Researcher: The target is UPF0237 protein HMPREF1862_00231 from Varibaculum, possibly just one domain of it. Where does our 92-residue minibinder sit?

Modeller: Mostly across the target's beta strands, reaching into nearby loops. All structures and outcomes here are model predictions, untested by experiment.

Researcher: The target sequence is MKKPGSRNREIAGKERKLKHVKAIMTVTGIDHTGIIAAVSQALAQNQVNITNVSQTLMDEYFTMIMQLEFDENQIGLAQVQVAMAPVEEAERLVIKVQAEELFNAMHKL

The starting binder, our first parent, is SKPYSPSEIERILEKFQNAIVEKVEKFARNGFSINDEFEPLILDTLSEAAELLKRRHPDSFTPETQRFYDSQVRKLEEVLIEAAEERKKLNQ

This is the structural model for those sequences.
């Protein structure tokens, strides 16, 4: 016989699939082989989708601006920044990220 | 390995600023919110490039190069203000 009271878990799963956050990430540093691969791999490992990329390379100087999408129920903005920290250190980059969700929180106040 | 001239530094900064402006304008046209929280992020992209150039070519960052950089920052700030104004119109 099944125990009573074990019914409340299915609704949370549906809402998680519907919460995609848009964000902008910037990458700056000295160019070298594998920057884009390292950044993209870390994003993919954290279930962050890259929807647009614009890079500029002038001689050895590199900048990149990316548009990201991710499920807030899977990873939050702060955790995306933390996930990029090993990439920043290993590749000697400055990586910063900001999400549109911050605007929504301010708007509700 | 050879040092960049001040004019080479300015050209690199201008190219980066132009690329950033194009991306911001594309975001604004596509309805992505450009707001006060994004402005520091976007400006920092240009400032980090300038700091890298300054560290690697310290003798080439003259007062004239600094004034040029400041003008690029102001142009980018104007674009960000316009993008934020376009967002407000879409939210009416």
């Amino acid at each position: 016989m099944k125990k009573p009271g074990s019914r409340n878990r299915e609704i949370a799963g549906k809402e998680r699939k519907l919460k995609h956050v848009k964000a902008i990430m910037t990458v700056t540093g000295i160019d070298h082989t594998g920057i884009i691969a390292a950044v993209s791999q870390a994003l993919a490992q954290n279930q962050v989708n890259i929807t647009n990329v614009s890079q500029t390379l002038m001689d050895e100087y590199f900048t990149m601006i990316m548009q990201l999408e991710f499920d807030e129920n899977q990873i939050g903005l702060a955790q995306v920044q933390v996930a990029m920290a090993p990439v920043e250190e290993a590749e000697r980059l400055v990586i910063k990220v900001q999400a549109e969700e911050l605007f929504n929180a301010m708007h509700k106040l | 390995s050879k040092p960049y001239s001040p004019s080479e530094i300015e050209r690199i900064l201008e190219k980066f600023q132009n690329a950033i402006v194009e991306k911001v304008e594309k975001f604004a046209r596509n309805g992505f919110s450009i707001n006060d929280e994004f402005e520091p992020l976007i400006l920092d992209t240009l400032s980090e490039a300038a700091e890298l150039l300054k560290r690697r070519h310290p003798d080439s960052f003259t007062p004239e190069t600094q004034r040029f950089y400041d003008s690029q920052v102001r142009k980018l700030e104007e674009v960000l203000i316009e993008a934020a104004e376009e967002r407000k119109k879409l939210n009416q």

What does the swap F16I do? Phe16, in the binder's first helix, rests on target Thr56, Met58, Tyr61 and Thr63.

Modeller: It is expected to reduce affinity. The mutant has no reliable docked position, perhaps because branched isoleucine cannot cover this patch as a flat ring does.

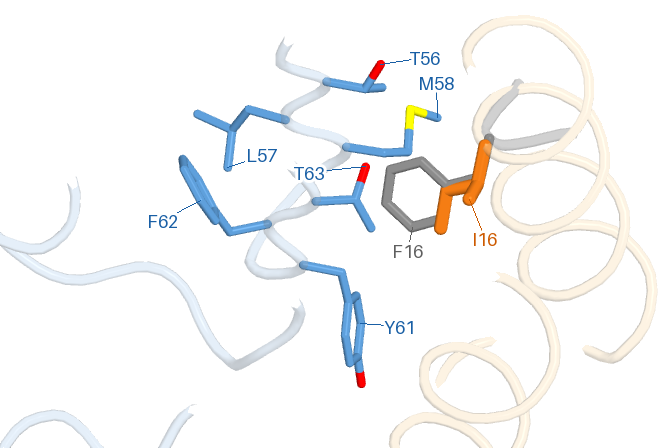
F16I beside target Thr56, Met58, Tyr61 and Thr63, with the old side chain gray, the new one orange and target residues blue. Only one of the repeated predictions is pictured each time, with dashes for its possible hydrogen bonds; the text follows the consensus of the predictions, so the two can differ.

Researcher: And Y4N with L52M? Binder loop residue Tyr4 hydrogen-bonds to target Asp59 and touches Tyr61, while Leu52, in the second helix, meets target Gly29, Ile30 and Tyr61.

Modeller: The pair is predicted to be harmful, leaving the binder's placement uncertain. Both swaps alter side chains against target Tyr61, so either could be responsible.

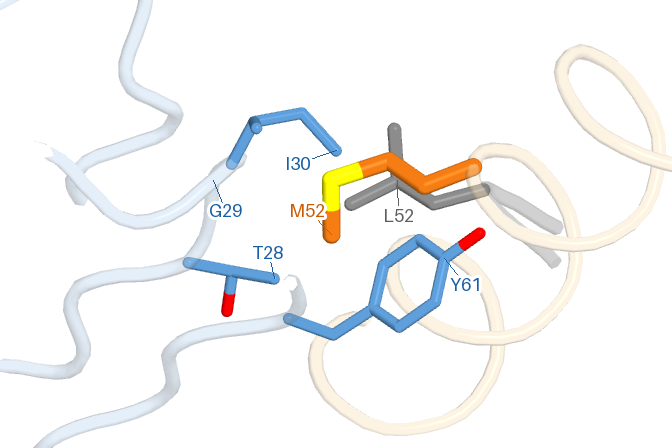
L52M near target Gly29, Ile30 and Tyr61.

Researcher: What about K15S with F32Q? Binder Lys15 leans on target Met58, and Phe32, in a loop, covers target Lys22, Ala23, Ile24 and Gln67.

Modeller: These swaps are expected to reduce affinity, and no dependable complex emerges. Both give up nonpolar surface, a plausible but shared cause.

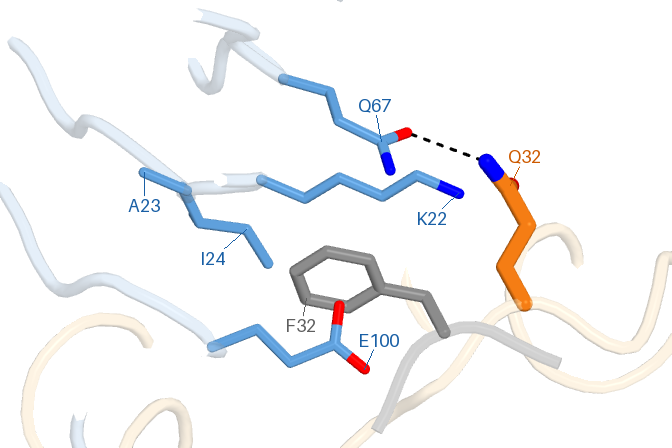
F32Q near target Lys22, Ala23, Ile24 and Gln67.

Researcher: Take K2R, K15H, L41F and A49L together. Binder Lys2 has no steady contact, and Lys15 touches target Met58. In the second helix, Leu41 lies on target Ile24, Thr26, Lys96 and Val97, while Ala49 grazes Thr28.

Modeller: This mutant is expected to enhance affinity greatly, and it becomes the parent. Binder Phe41 extends to target Gln98, Leu49 reaches Tyr61, and His15 adds Thr56, while Arg2 stays free. Larger side chains probably fill the interface better, though no single swap can take the credit.

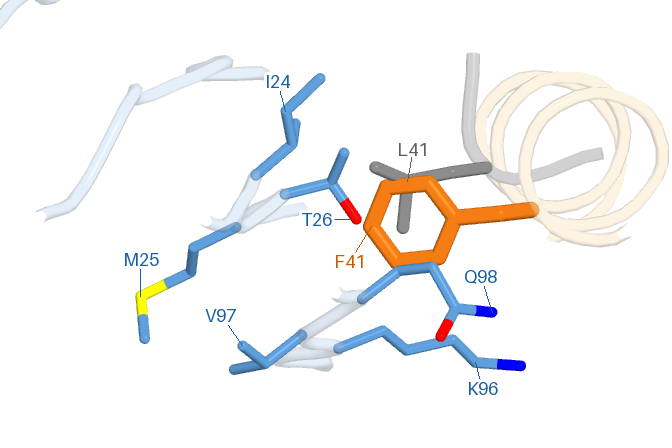
L41F against target Ile24, Thr26, Lys96, Val97 and Gln98.

Researcher: How does L52I fare? Binder Leu52 still sits against target Gly29, Ile30 and Tyr61.

Modeller: It is predicted to be harmful. Isoleucine keeps the same partners, so the contacts don't explain it. Branching next to the backbone may suit this helix less well.

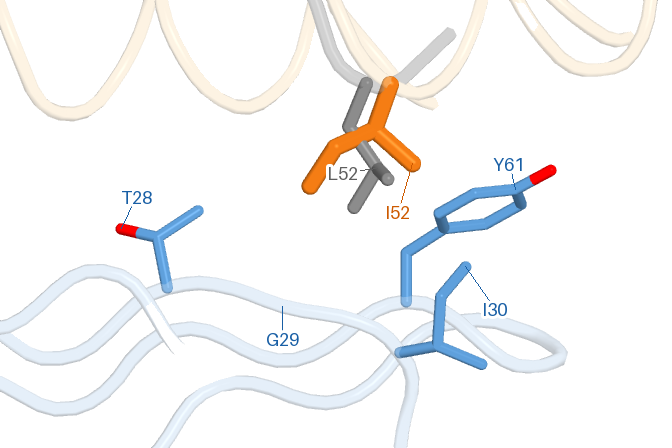
L52I beside target Gly29, Ile30 and Tyr61.

Researcher: And R29V with E37A? Neither binder Arg29, in the first helix, nor Glu37, in the second, contacts the target steadily.

Modeller: Together they are expected to reduce affinity. Neither replacement engages the target, although binder Glu48 now touches target Lys96. The cause is unclear and might lie within the binder itself.

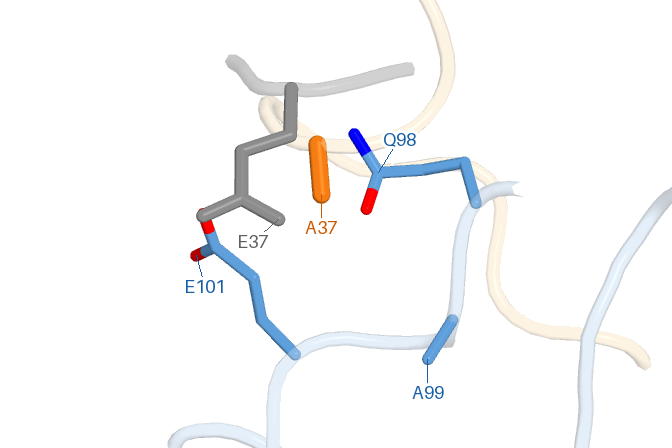
E37A with target Gln98, Ala99 and Glu101.

Researcher: What happens with I12Y? In the binder's first helix, Ile12 nestles against target Met58 and Tyr61.

Modeller: That swap is predicted to be very harmful. Tyr12 meets target Asp59 instead, the binder shifts, and its His15 and Phe16 both leave target Thr56. The ring is probably too bulky for this spot.

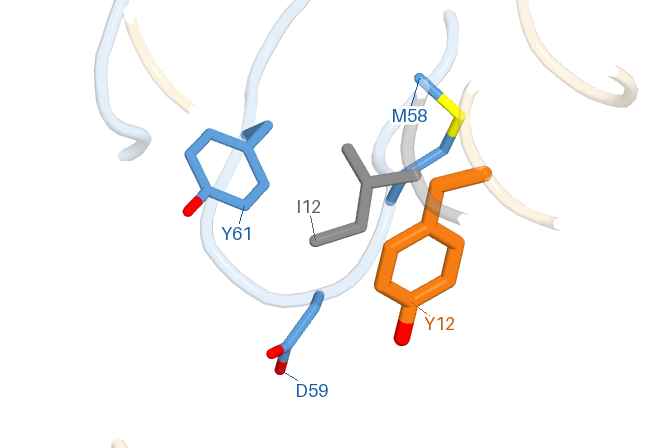
I12Y near target Met58, Asp59 and Tyr61.

Researcher: And L53I? Binder Leu53, in the second helix, touches target Tyr61.

Modeller: The swap is expected to reduce affinity. Ile53 still reaches target Tyr61, but binder Arg56 stops resting on that ring, and binder His57 gains a hydrogen bond to target Glu60. The altered shape may disturb the packing around the tyrosine.

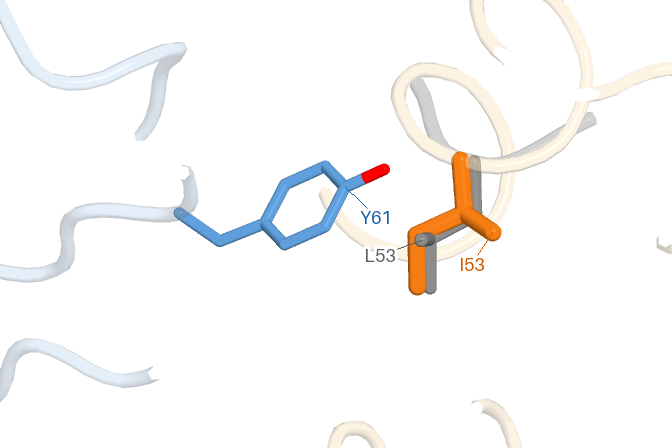
L53I beside target Tyr61.

Researcher: Consider G31Q with F32V, both in a binder loop. Gly31 has no regular partner, and the parent's Phe32 contacts target Ile24, Glu100 and Phe103.

Modeller: This combination is predicted to be harmful. Val32 retains only target Glu100, and Gln31 finds no partner. Lost hydrophobic contact could explain it, but so could removing a glycine that helps the loop turn.

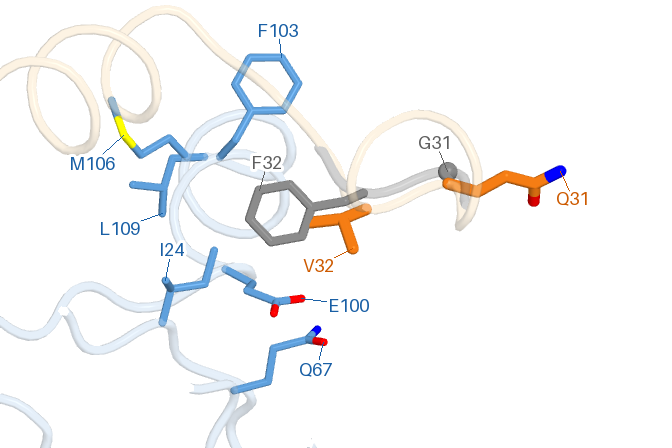
F32V and G31Q near target Ile24, Glu100 and Phe103.

Researcher: What of E48D, L49Y, L52M and L90I? Binder Glu48 lies on target Thr28 and Val94, Leu49 on Tyr61, and Leu52 on Gly29, Ile30 and Tyr61. Leu90, in the third helix, has no lasting target contact.

Modeller: They are expected to reduce affinity sharply, and the mutant cannot be placed with confidence. A shorter aspartate might lose reach, or the new tyrosine might crowd the interface, but the effects cannot be separated.

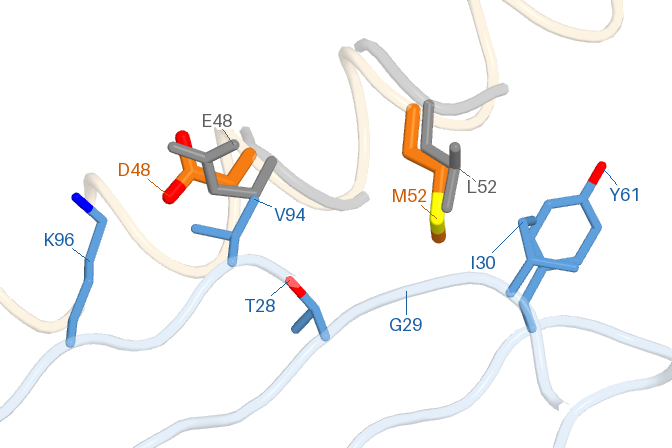
L52M and E48D near target Thr28, Gly29, Ile30, Tyr61 and Val94.

Researcher: Now take F16L, S33L, D44K and R56Q. Binder Phe16 spans target Thr56 to Met58 and Tyr61 to Thr63, and Ser33 brushes target Phe103. Binder Asp44 forms a salt bridge with target Lys96, and Arg56 forms one with Glu60 while touching Ile30 and Tyr61.

Modeller: The set is predicted to be severely harmful, with no trustworthy binding arrangement. It removes a ring and the charge pairing for both bridges, and puts a lysine where it could repel target Lys96. Any of these may contribute.

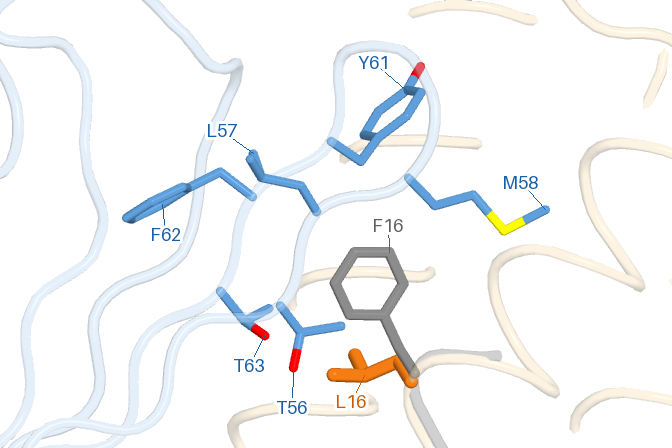
F16L, overlaid on the parent's pose, near target Thr56, Met58, Tyr61 and Thr63.

Researcher: And F16H alone, replacing that same binder ring over target Thr56, Leu57, Met58, Tyr61, Phe62 and Thr63?

Modeller: It is expected to enhance affinity, so this mutant is the new parent. His16 stays on target Thr56, Phe62 and Thr63, and hydrogen-bonds to Thr63 and the backbone of Tyr61. Histidine probably suits this partly polar patch by combining a flat ring with nitrogens that can bond, and isoleucine offers neither.

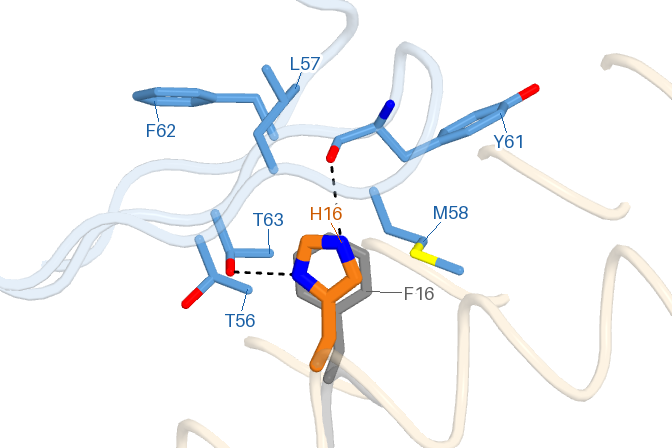
F16H against target Thr56, Tyr61, Phe62 and Thr63.

Researcher: How about I12V with T45F? Binder Ile12 contacts target Met58 and Tyr61, and Thr45, in the second helix, touches target Thr63.

Modeller: The pair is predicted to be helpful, and both swaps carry forward. Val12 keeps its partners, while Phe45 spreads across target Thr26, Thr63 and Ile65. Broader coverage of the strands may outweigh some hydrogen bonds lost at the edges, although neither swap appears alone.

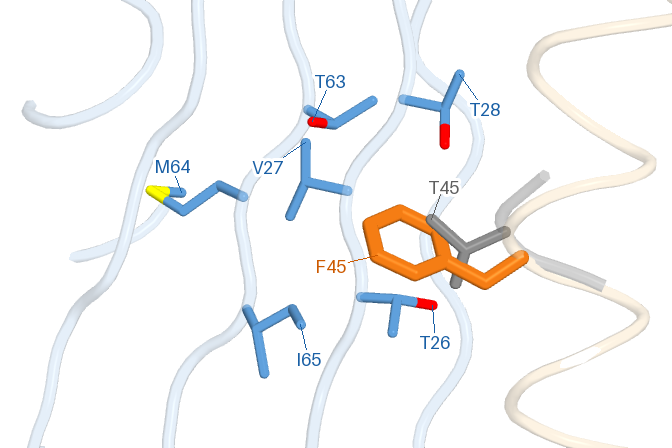
T45F over target Thr26, Thr63 and Ile65.

Researcher: What does F27I do? Binder Phe27, in the first helix, covers target Ile24, Ile65 and Gln67.

Modeller: It is predicted to be harmless but no gain, so the parent stays. Ile27 only skims target Ile24 and Gln67, while binder Lys23 now leans on Gln67. That may compensate, or the ring may simply contribute little.

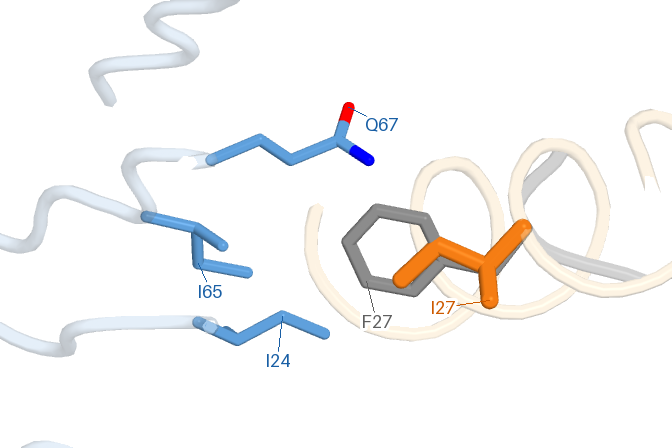
F27I near target Ile24, Ile65 and Gln67.

Researcher: And H16Y? The parent's His16 hydrogen-bonds to target Thr63 and the Tyr61 backbone, with Thr56, Leu57 and Phe62 also in contact.

Modeller: This swap is expected to reduce affinity. Tyr16 bonds to the target backbone at Thr56, Met58 and Tyr61, but loses the bond to Thr63. Binder Val12 also leaves target Tyr61, and Arg56 loses its hydrogen bond there, suggesting that the longer side chain unsettles the surrounding fit.

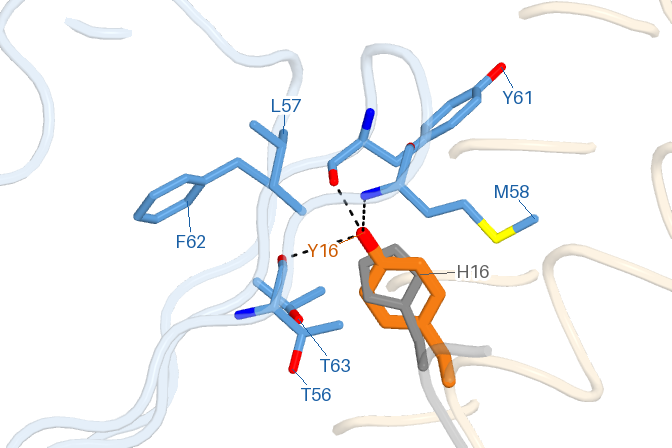
H16Y beside target Thr56, Met58, Tyr61 and Thr63.

Researcher: What about F27E with F41Y? Binder Phe27 lies on target Ile24, Ile65 and Gln67, and Phe41 on Ile24, Thr26, Lys96, Val97 and Gln98.

Modeller: Together they are predicted to be harmful. Glu27 hardly reaches target Gln67. Tyr41 keeps its packing and adds hydrogen bonds to target Thr26 and the backbone of Ile24, Thr26 and Lys96. A charge near the target's isoleucines may be costly, or burying the hydroxyl may cost more than those bonds repay.

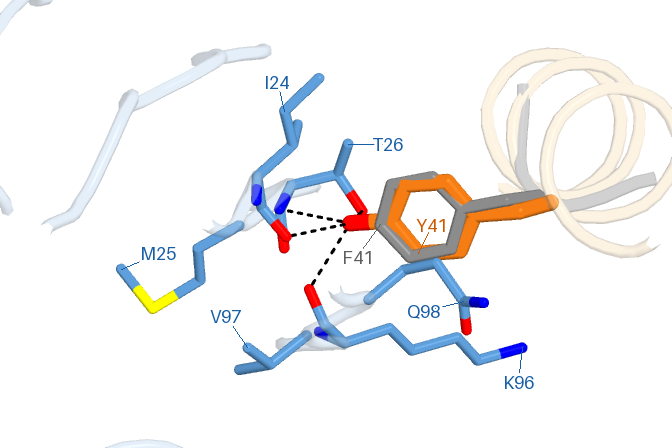
F41Y against target Ile24, Thr26 and Lys96.

Researcher: Which design comes out best overall?

Modeller: The one carrying K2R, I12V, K15H, F16H, L41F, T45F and A49L. It has a confidently modelled interface and is expected to enhance affinity greatly over the start.

Its sequence is SRPYSPSEIERVLEHHQNAIVEKVEKFARNGFSINDEFEPFILDFLSELAELLKRRHPDSFTPETQRFYDSQVRKLEEVLIEAAEERKKLNQ

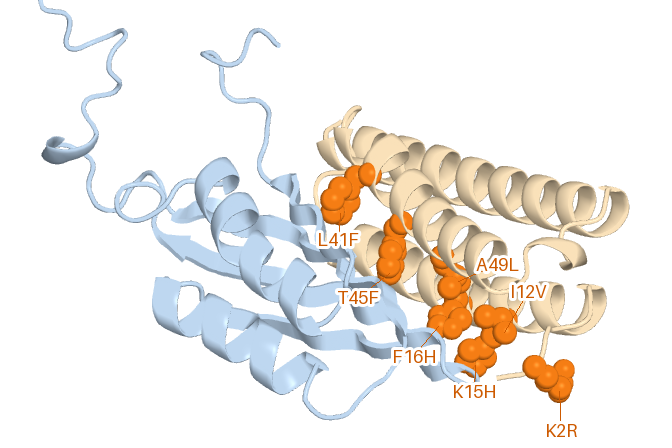
The whole final complex, with the target pale blue, the binder pale orange and side chains that differ from the start as orange spheres.

Researcher: So what does this target want from a binder?

Modeller: The predictions favor broad hydrophobic cover over its strands, supplied here by binder Phe41 and Phe45, though each arrives with other swaps. Around target Tyr61 they favor compact nonpolar side chains: valine or isoleucine at binder position 12, and leucines at 49, 52 and 53. At binder position 16 they prefer histidine, which both packs and bonds to target Thr63 and the Tyr61 backbone.

The best design also retains binder Tyr4 against target Asp59, Phe32 on Ile24, and Arg56 paired with Glu60, although no swap isolates their value. Binder position 27 tolerates isoleucine as well as phenylalanine.

The predictions argue against tyrosine at binder positions 12 and 16, and against isoleucine at 16, 52 and 53. Extra hydrogen bonds appear worthwhile only when the surrounding fit is preserved.